Fitting a minibinder to an archaeal CBS domain protein

An arginine stands out beside a stretch of mostly hydrophobic helices on our target, a CBS domain-containing protein from Archaea. The starting design, a 73-residue minibinder, meets it with a salt bridge and backbone hydrogen bonds while laying its third helix across the nonpolar surface.

Target: MATRPFLRKSSKAKAVGKKVREVLCGNVMQHPHSLLWTDSMATVLDVLTKHDWDHVFIVDQDGAPMGRIHAVDLLKLVAKKTVNRDVAWMHSIPAQQALTHPPMTVRATTPLLKAGALMLTHDLNQIGVVDEEGALIGVVGHNTVARVLPRFLL

Starting binder: SETLREIRRLAEDAVARIYEAKNEDEFSSVIKEGMAKVSEYRKNLTPKEIFAFFAIFVNALGGGTDFDFDFDD

Here is the predicted structure of the unmutated complex.
Amino acid sequence: MATRPFLRKSSKAKAVGKKVREVLCGNVMQHPHSLLWTDSMATVLDVLTKHDWDHVFIVDQDGAPMGRIHAVDLLKLVAKKTVNRDVAWMHSIPAQQALTHPPMTVRATTPLLKAGALMLTHDLNQIGVVDEEGALIGVVGHNTVARVLPRFLL
Amino acid sequence: SETLREIRRLAEDAVARIYEAKNEDEFSSVIKEGMAKVSEYRKNLTPKEIFAFFAIFVNALGGGTDFDFDFDD
């Protein structure tokens, strides 16, 4: 049996498909987990391990993302710098000095599915959302997709 | 991965059944069944696999540009 175009016969399915594509990151984003550039590396480690995230955004005094710190790179640094199980150095190192990746962000007007595709391409669990001034205002992740998209399909 | 191939198969089966749907109730039932099957796998799904299912489903529904990506890693 030859496959036929799925949606030429169903205006409801096509309308749902259009509606889902029009879901914007700004409509569904959650409050971002970020830290200031002046927060200590000890705080960074605590946040990453507490929330089981693969990275955290570091923002400046205006809230603009400066980059992100990836958990794997942080753990490698801890393994290299820790002497006699002493991690005191982490309290004196600000987060900005350990930035490992440039910020990956989208705008609030970016379709959620496009943000999902970007996360897939860059192997990220989440991506930051910025406003017109470049300030970090939200976050979306694959869990956001899984949680909210059924709402628009059903 | 084998889980990703199963997710693709589930989504493609749902697409075939949607194509055969005669009314809104059958359409909704197919969607609900697809979501239920993905939910059975949810504890073991990676973020990549969750997105893959929804992308395949959304492509099948139409109403816009299809996502073009490769799941076979």
């Amino acid at each position: 049996m030859a496959t036929r175009p799925f949606l030429r016969k169903s205006s409801k399915a096509k309308a749902v498909g259009k509606k889902v594509r029009e879901v914007l990151c700004g409509n569904v984003m959650q409050h971002p987990h970020s830290l200031l550039w002046t927060d200590s590396m000890a705080t960074v480690l605590d946040v990453l391990t507490k929330h089981d995230w693969d990275h955290v955004f570091i923002v400046d005094q205006d809230g603009a993302p400066m980059g992100r710190i990836h958990a794997v790179d942080l753990l490698k640094l801890v393994a290299k710098k820790t002497v006699n199980r002493d991690v005191a150095w982490m309290h004196s190192i600000p987060a900005q000095q350990a930035l490992t990746h440039p910020p990956m962000t989208v705008r609030a007007t970016t379709p959620l599915l496009k943000a999902g595709a970007l996360m897939l391409t860059h192997d990220l669990n989440q991506i930051g959302v910025v406003d017109e001034e470049g300030a970090l205002i939200g976050v979306v992740g694959h869990n956001t997709v899984a949680r909210v998209l059924p709402r628009f399909l059903l | 991965s084998e889980t990703l191939r199963e997710i693709r198969r589930l989504a493609e089966d749902a697409v075939a059944r949607i194509y055969e749907a005669k009314n809104e109730d059958e359409f909704s039932s197919v969607i609900k069944e697809g979501m239920a099957k993905v939910s059975e796998y949810r504890k073991n799904l990676t973020p990549k696999e969750i997105f893959a299912f929804f992308a395949i489903f959304v492509n099948a529904l139409g109403g816009g540009t299809d996502f073009d990506f490769d799941f076979d890693d």

All structures and outcomes here are computed, and none has been checked by experiment. Swapped residues always belong to the binder, and the residues they touch belong to the target.

1. How do Ser28 to Lys, Ile31 to Thr and Phe51 to Ser change affinity? Ser28 grazes Lys12, Ile31 meets Leu153, and Phe51, on helix 3, covers Gly116, Ala117, Leu120 and Val145. Prediction: they probably raise it greatly, and all are kept. The binder shifts, Lys28 and Thr31 reach Leu154, and Ser51 hydrogen-bonds to His142. Losing the bulky ring may let the helix settle, though no swap is tested alone.

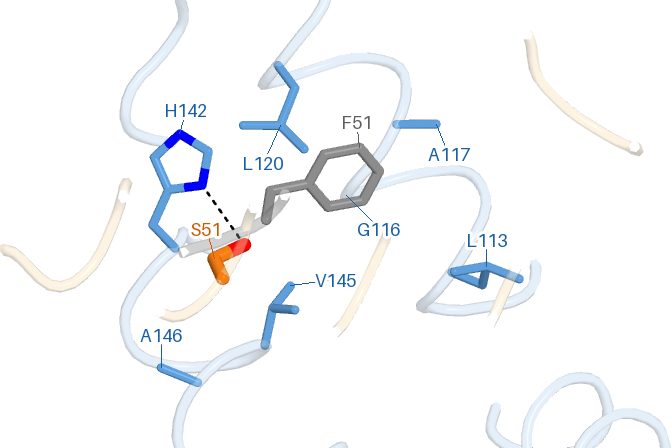
Phe51 (gray) to Ser (orange), with target residues including Leu120, His142 and Val145 in blue. In every panel, a dashed line is a polar contact in that particular model; the text goes by what most predictions agree on, which may be fewer bonds.

2. Do Ala55 to Val and Gly64 to Asp improve binding? Ala55, on helix 3, hardly reaches Leu113, Leu120 and Leu149, while loop residue Gly64 brushes Arg21. Prediction: yes, and both carry forward. Val55 nestles against Leu113, Gly116, Ala117 and Leu120, plausibly filling a hydrophobic hollow. Asp64 finds no lasting partner.

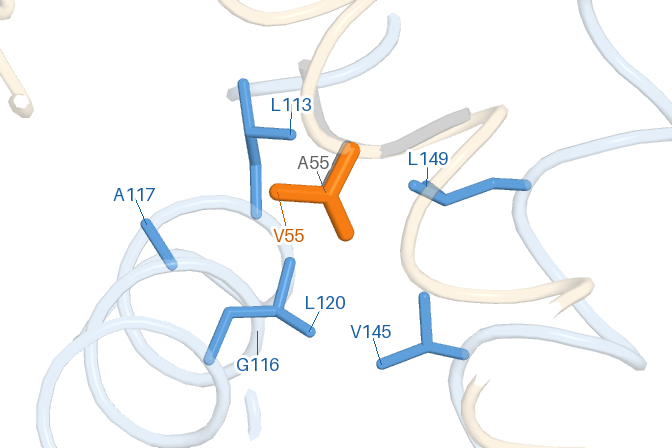
Ala55 to Val, near target Leu113, Gly116, Ala117 and Leu120.

3. Would Tyr19 to Phe, Ser51 to Asn and Val55 to Gln disrupt binding? Tyr19, on helix 1, touches Ser10 and Ala13, Ser51 bonds to His142, and Val55 occupies the hollow. Prediction: yes, severely. Phe19 moves to Leu7, while Asn51 and Gln55 hydrogen-bond to the target backbone. Burying their polar amides may cost more than those bonds repay.

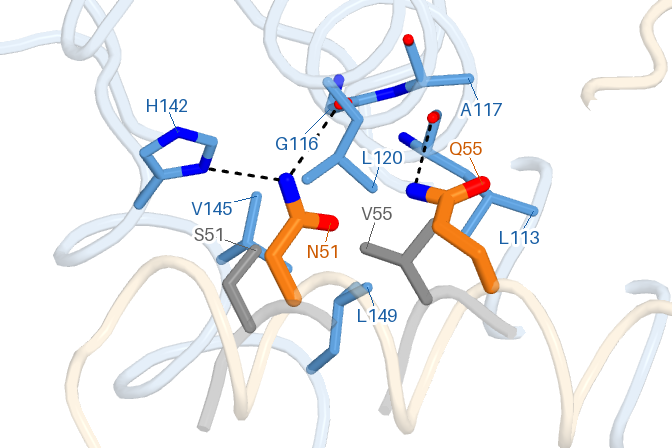
Val55 to Gln and Ser51 to Asn, near target Leu113, Gly116 and His142.

4. How do Glu20 to Lys, Lys48 to Ala and Val55 to Ala change affinity? Glu20 skims Lys9, Lys48 forms a salt bridge with Asp123, and Val55 spans Leu113 and Leu120. Prediction: they probably lower it sharply. The bridge disappears and Ala55 leaves the hollow mostly empty. Either loss could be responsible.

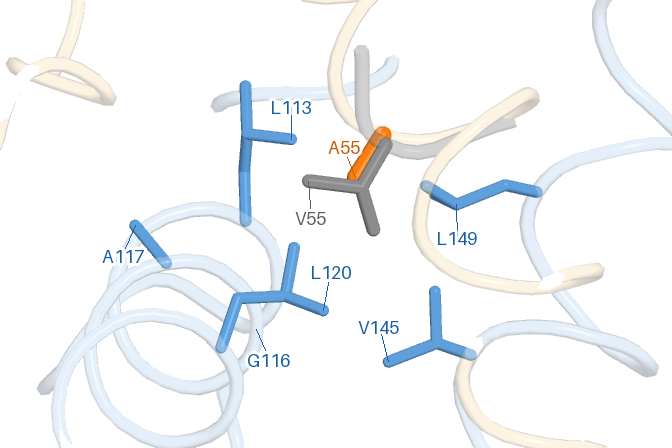
Val55 to Ala, near target Leu113, Leu120 and Leu149.

5. Do Val58 to Tyr, Gly62 to Trp and Gly63 to Gln improve binding? Val58 contacts Val20, Leu113 and Leu153, and both loop glycines brush Arg21. Prediction: no, binding worsens. Tyr58 adds hydrogen bonds to the target backbone and Trp62 meets Gly17, but the binder shifts and its Phe54 loses target Leu149. The extra bulk may displace it.

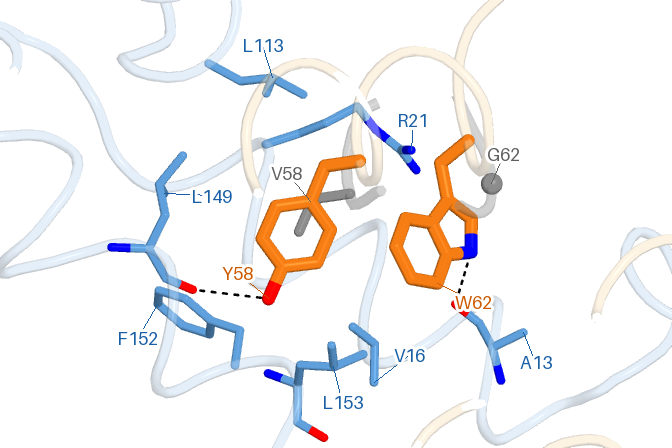
Val58 to Tyr and Gly62 to Trp, near target Val16, Arg21 and Leu153.

6. Would Ala52 to Lys, Phe54 to Val and Leu61 to Asp disrupt binding? Ala52 touches Leu120, Phe54 covers Leu149, Pro150 and Leu153, and Leu61 meets Ala13. Prediction: yes, drastically. No reliable bound arrangement emerges, perhaps because new charges face nonpolar surface just as a large ring is lost.

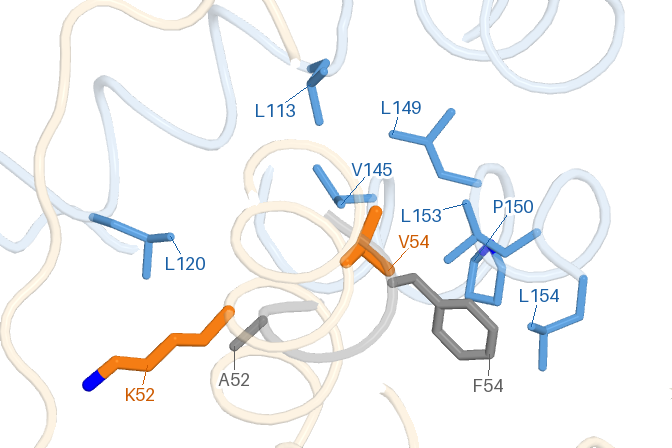
Phe54 to Val and Ala52 to Lys, with target Leu120, Leu149 and Leu153.

7. How do Tyr19 to Leu and Lys28 to Ser change affinity? Tyr19 rests on Ser10 and Ala13, and Lys28, on helix 2, lies against Leu154. Prediction: they probably lower it greatly. The binder shifts, Leu19 makes only glancing contact, and Ser28 hydrogen-bonds to Lys12 instead. Lost packing at either position could explain the drop.

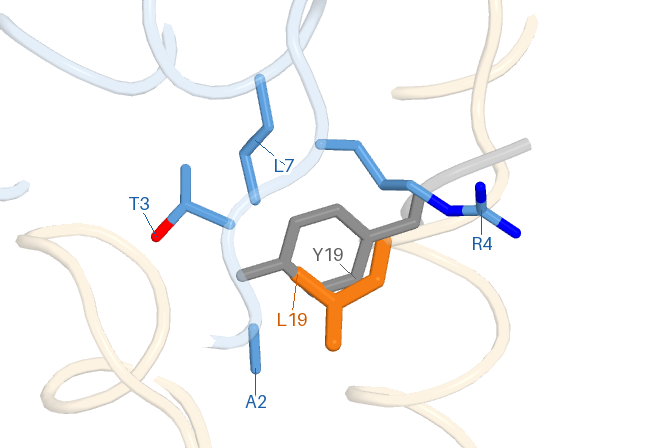
Tyr19 to Leu near target Thr3, Arg4 and Leu7, with the old binder overlaid on the new pose.

8. Do Tyr19 to Glu, Phe27 to Tyr and Lys28 to Ala improve binding? Tyr19 meets Ser10 and Ala13, Phe27 touches Lys12, and Lys28 reaches Leu154. Prediction: no, binding weakens. Glu19 turns to Lys9 and Tyr27 keeps Lys12, but Ala28 scarcely reaches Leu154, suggesting that lysine's long hydrocarbon stem is useful.

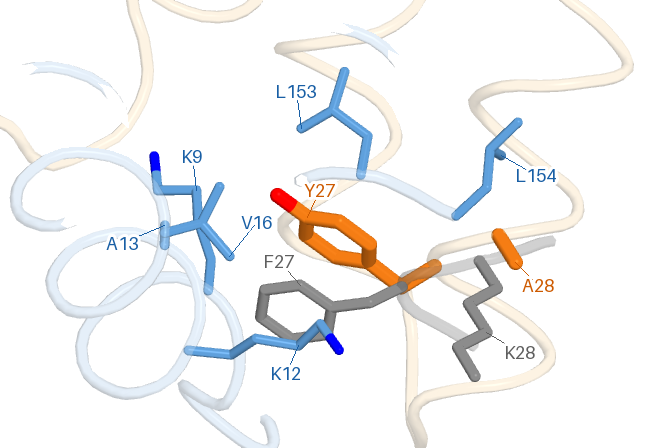
Phe27 to Tyr and Lys28 to Ala, near target Lys12 and Leu154.

9. Would Lys22 to Glu, Glu49 to Asp and Phe67 to Tyr disrupt binding? Lys22 grazes Lys9, Glu49 has no regular partner, and Phe67, in the tail, touches Lys114, Ala117 and Leu118. Prediction: no, they enhance it, and all join the best design so far. Tyr67 keeps Lys114 and Ala117, and neither acid makes lasting contact. The contacts don't explain the gain, though Glu22 may suit the target's nearby lysines.

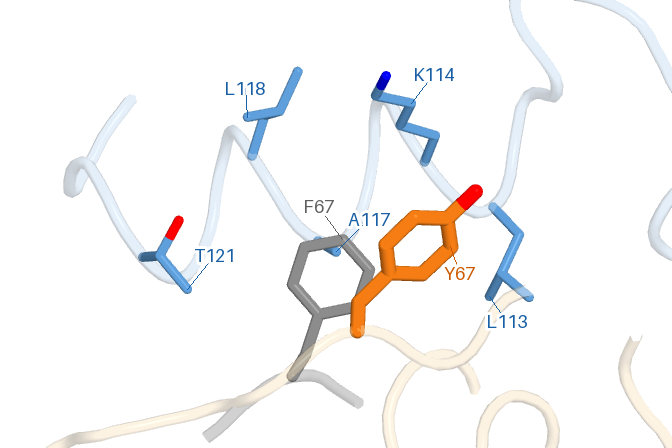
Phe67 to Tyr, near target Lys114, Ala117 and Leu118.

10. How do Pro47 to Gly, Ala52 to Tyr and Phe71 to Tyr change affinity? Pro47 sits against His142 and Asn143, and the others touch Leu120. Prediction: they probably lower it. Tyr52 hydrogen-bonds to Asp123, but Gly47 makes little contact and binder Val55 loses target Leu113 and Leu120. The new ring at 52 may crowd its neighbor.

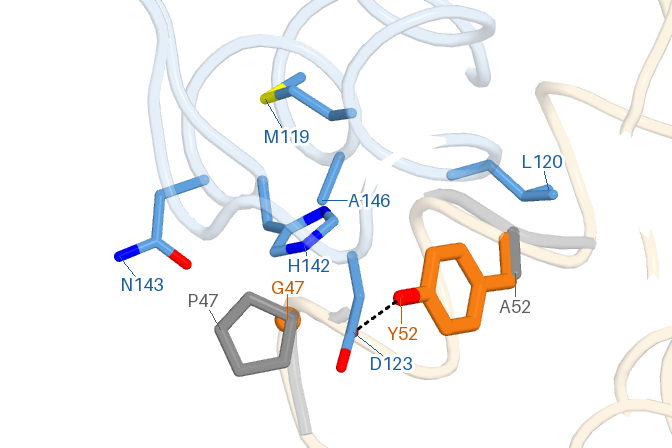
Ala52 to Tyr and Pro47 to Gly, near target Leu120, Asp123 and His142.

11. Do Ile50 to Arg, Phe54 to Tyr and Thr65 to Arg improve binding? Ile50 touches Ala146, Phe54 covers Leu149, Pro150 and Leu153, and Thr65 skims Arg21. Prediction: no, they are roughly neutral and are not kept. Arg50 adds a hydrogen bond to Ala146's backbone, and Tyr54 preserves the ring's contacts, which may be what counts.

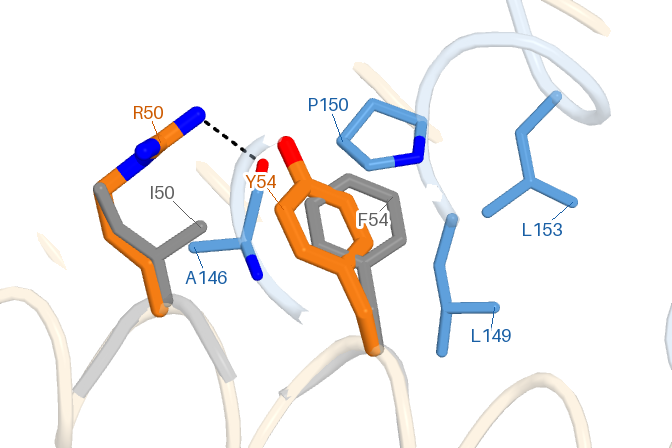
Phe54 to Tyr and Ile50 to Arg, near target Ala146, Pro150 and Leu153.

12. Would Ile50 to Leu, Phe54 to Val and Gly63 to Tyr disrupt binding? Ile50 meets Ala146, Phe54 covers the patch around Pro150, and Gly63 brushes Arg21. Prediction: yes, badly. Leu50 and Val54 keep the old partners, but binder Pro47 loses target His142, and binder Asn59 its bond to target Arg21. Valine at 54 again accompanies a large drop, suggesting it is too small.

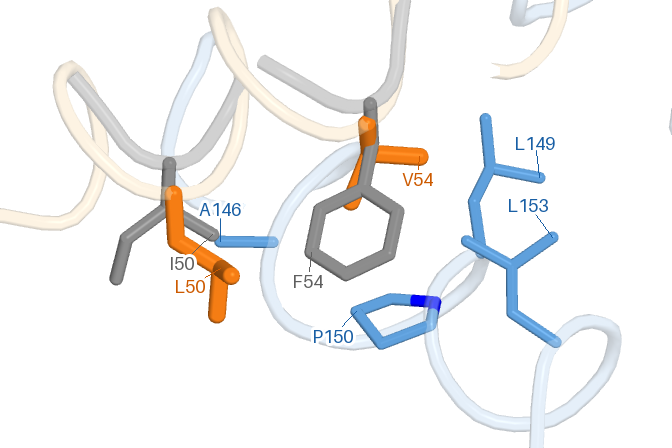
Phe54 to Val and Ile50 to Leu, near target Ala146, Leu149 and Pro150.

13. How do Tyr19 to Leu, Ser51 to Ala and Gly62 to Ser change affinity? Tyr19 touches Ser10 and Ala13, Ser51 bonds to His142, and Gly62's backbone now bonds to Arg21. Prediction: they probably leave it unchanged, and none is kept. Ser62 bonds to Arg21, and Ala51 still fits against His142 and Val145, so smallness seems more important there than the hydroxyl. Leu19 looks tolerable despite little contact, casting suspicion on Ser28 in variant 7.

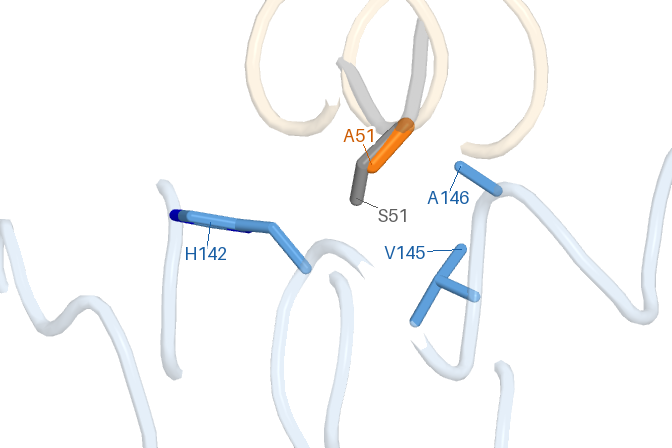
Ser51 to Ala, near target His142, Val145 and Ala146.

14. Do Phe27 to Ile, Val58 to Leu and Leu61 to Ile improve binding? Phe27 touches Lys12, Ala13 and Leu153, Val58 meets Val20 and Leu113, and Leu61 contacts Ala13 and Arg21. Prediction: no, binding stays about level, and the best design so far stands. Both isoleucines lose Ala13 while Leu58 gains Leu149 and Leu153, so these hydrophobic exchanges may cancel.

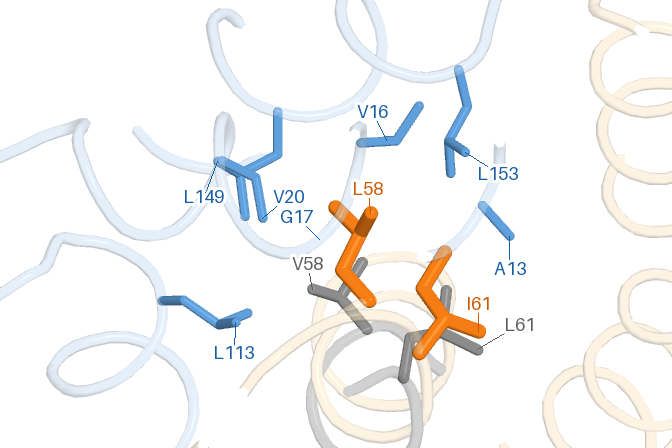
Val58 to Leu and Leu61 to Ile, near target Ala13, Val20 and Leu113.

15. Would Leu4 to Val and Ile50 to Thr disrupt binding? Leu4, on helix 1, only grazes Leu120, and Ile50 rests on Ala146. Prediction: no, binding looks undisturbed, though neither swap is adopted. Val4 has no lasting contact, and Thr50, branched like isoleucine, still meets Ala146, apparently an undemanding partner.

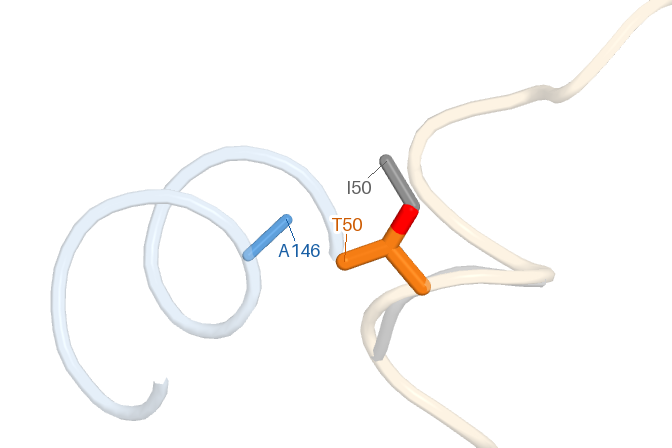
Ile50 to Thr, beside target Ala146.

16. How do Ile50 to Glu and Val55 to Lys change affinity? Ile50 touches Ala146, and Val55 fills the hollow between Leu113 and Leu120. Prediction: they probably lower it steeply. The binder can no longer be placed with confidence. A charge in the hydrophobic hollow is the likelier cause, though Glu50 may contribute.

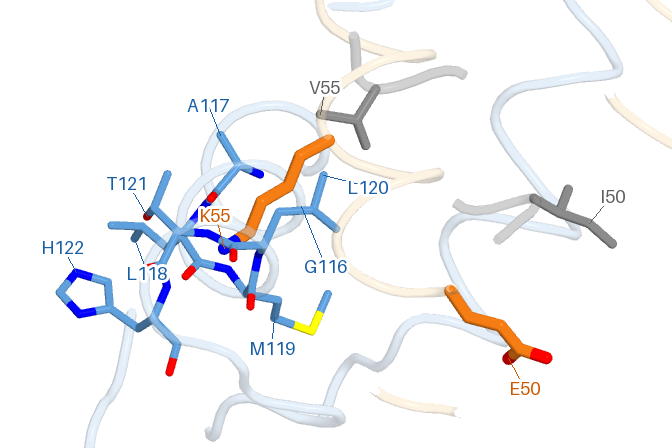
Val55 to Lys and Ile50 to Glu, overlaid on the earlier design's pose near target Gly116, Ala117 and Leu120.

The best design overall is variant 9, which also carries the swaps of variants 1 and 2. Its interface is confidently modelled, and it is predicted to bind far better than the start.

Final binder: SETLREIRRLAEDAVARIYEAENEDEFKSVTKEGMAKVSEYRKNLTPKDISAFFVIFVNALGGDTDYDFDFDD

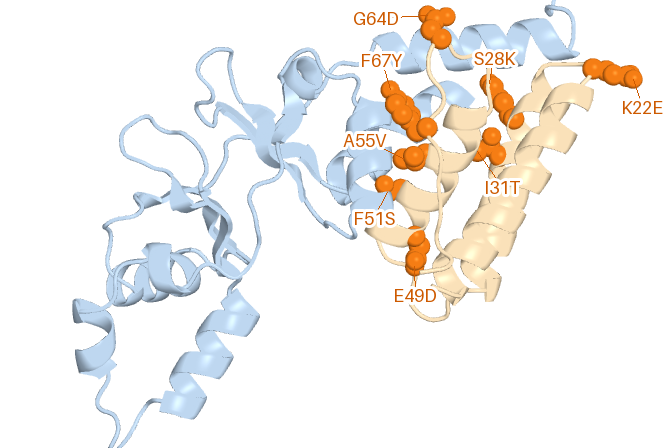
The final complex, with the target pale blue, the binder pale orange and the changed side chains as orange spheres.

What does this target want? The predictions favor a third helix with a small residue at 51 facing target His142, valine at 55 between target Leu113 and Leu120, an aromatic ring at 54 over target Pro150, and a medium hydrophobic side chain at 58. Around that core, they favor keeping binder Lys28 against target Leu154, binder Lys48 paired with target Asp123, and a loop offering backbone hydrogen bonds and an aspartate to target Arg21.

Binder position 50 looks more forgiving, accepting threonine or arginine. Because the swaps come in groups, each of these preferences is an inference. The predictions argue against polar or charged side chains at 55, shrinking 28, 54 or 55, and adding large rings at 51, 52 or 58, even where new hydrogen bonds appear.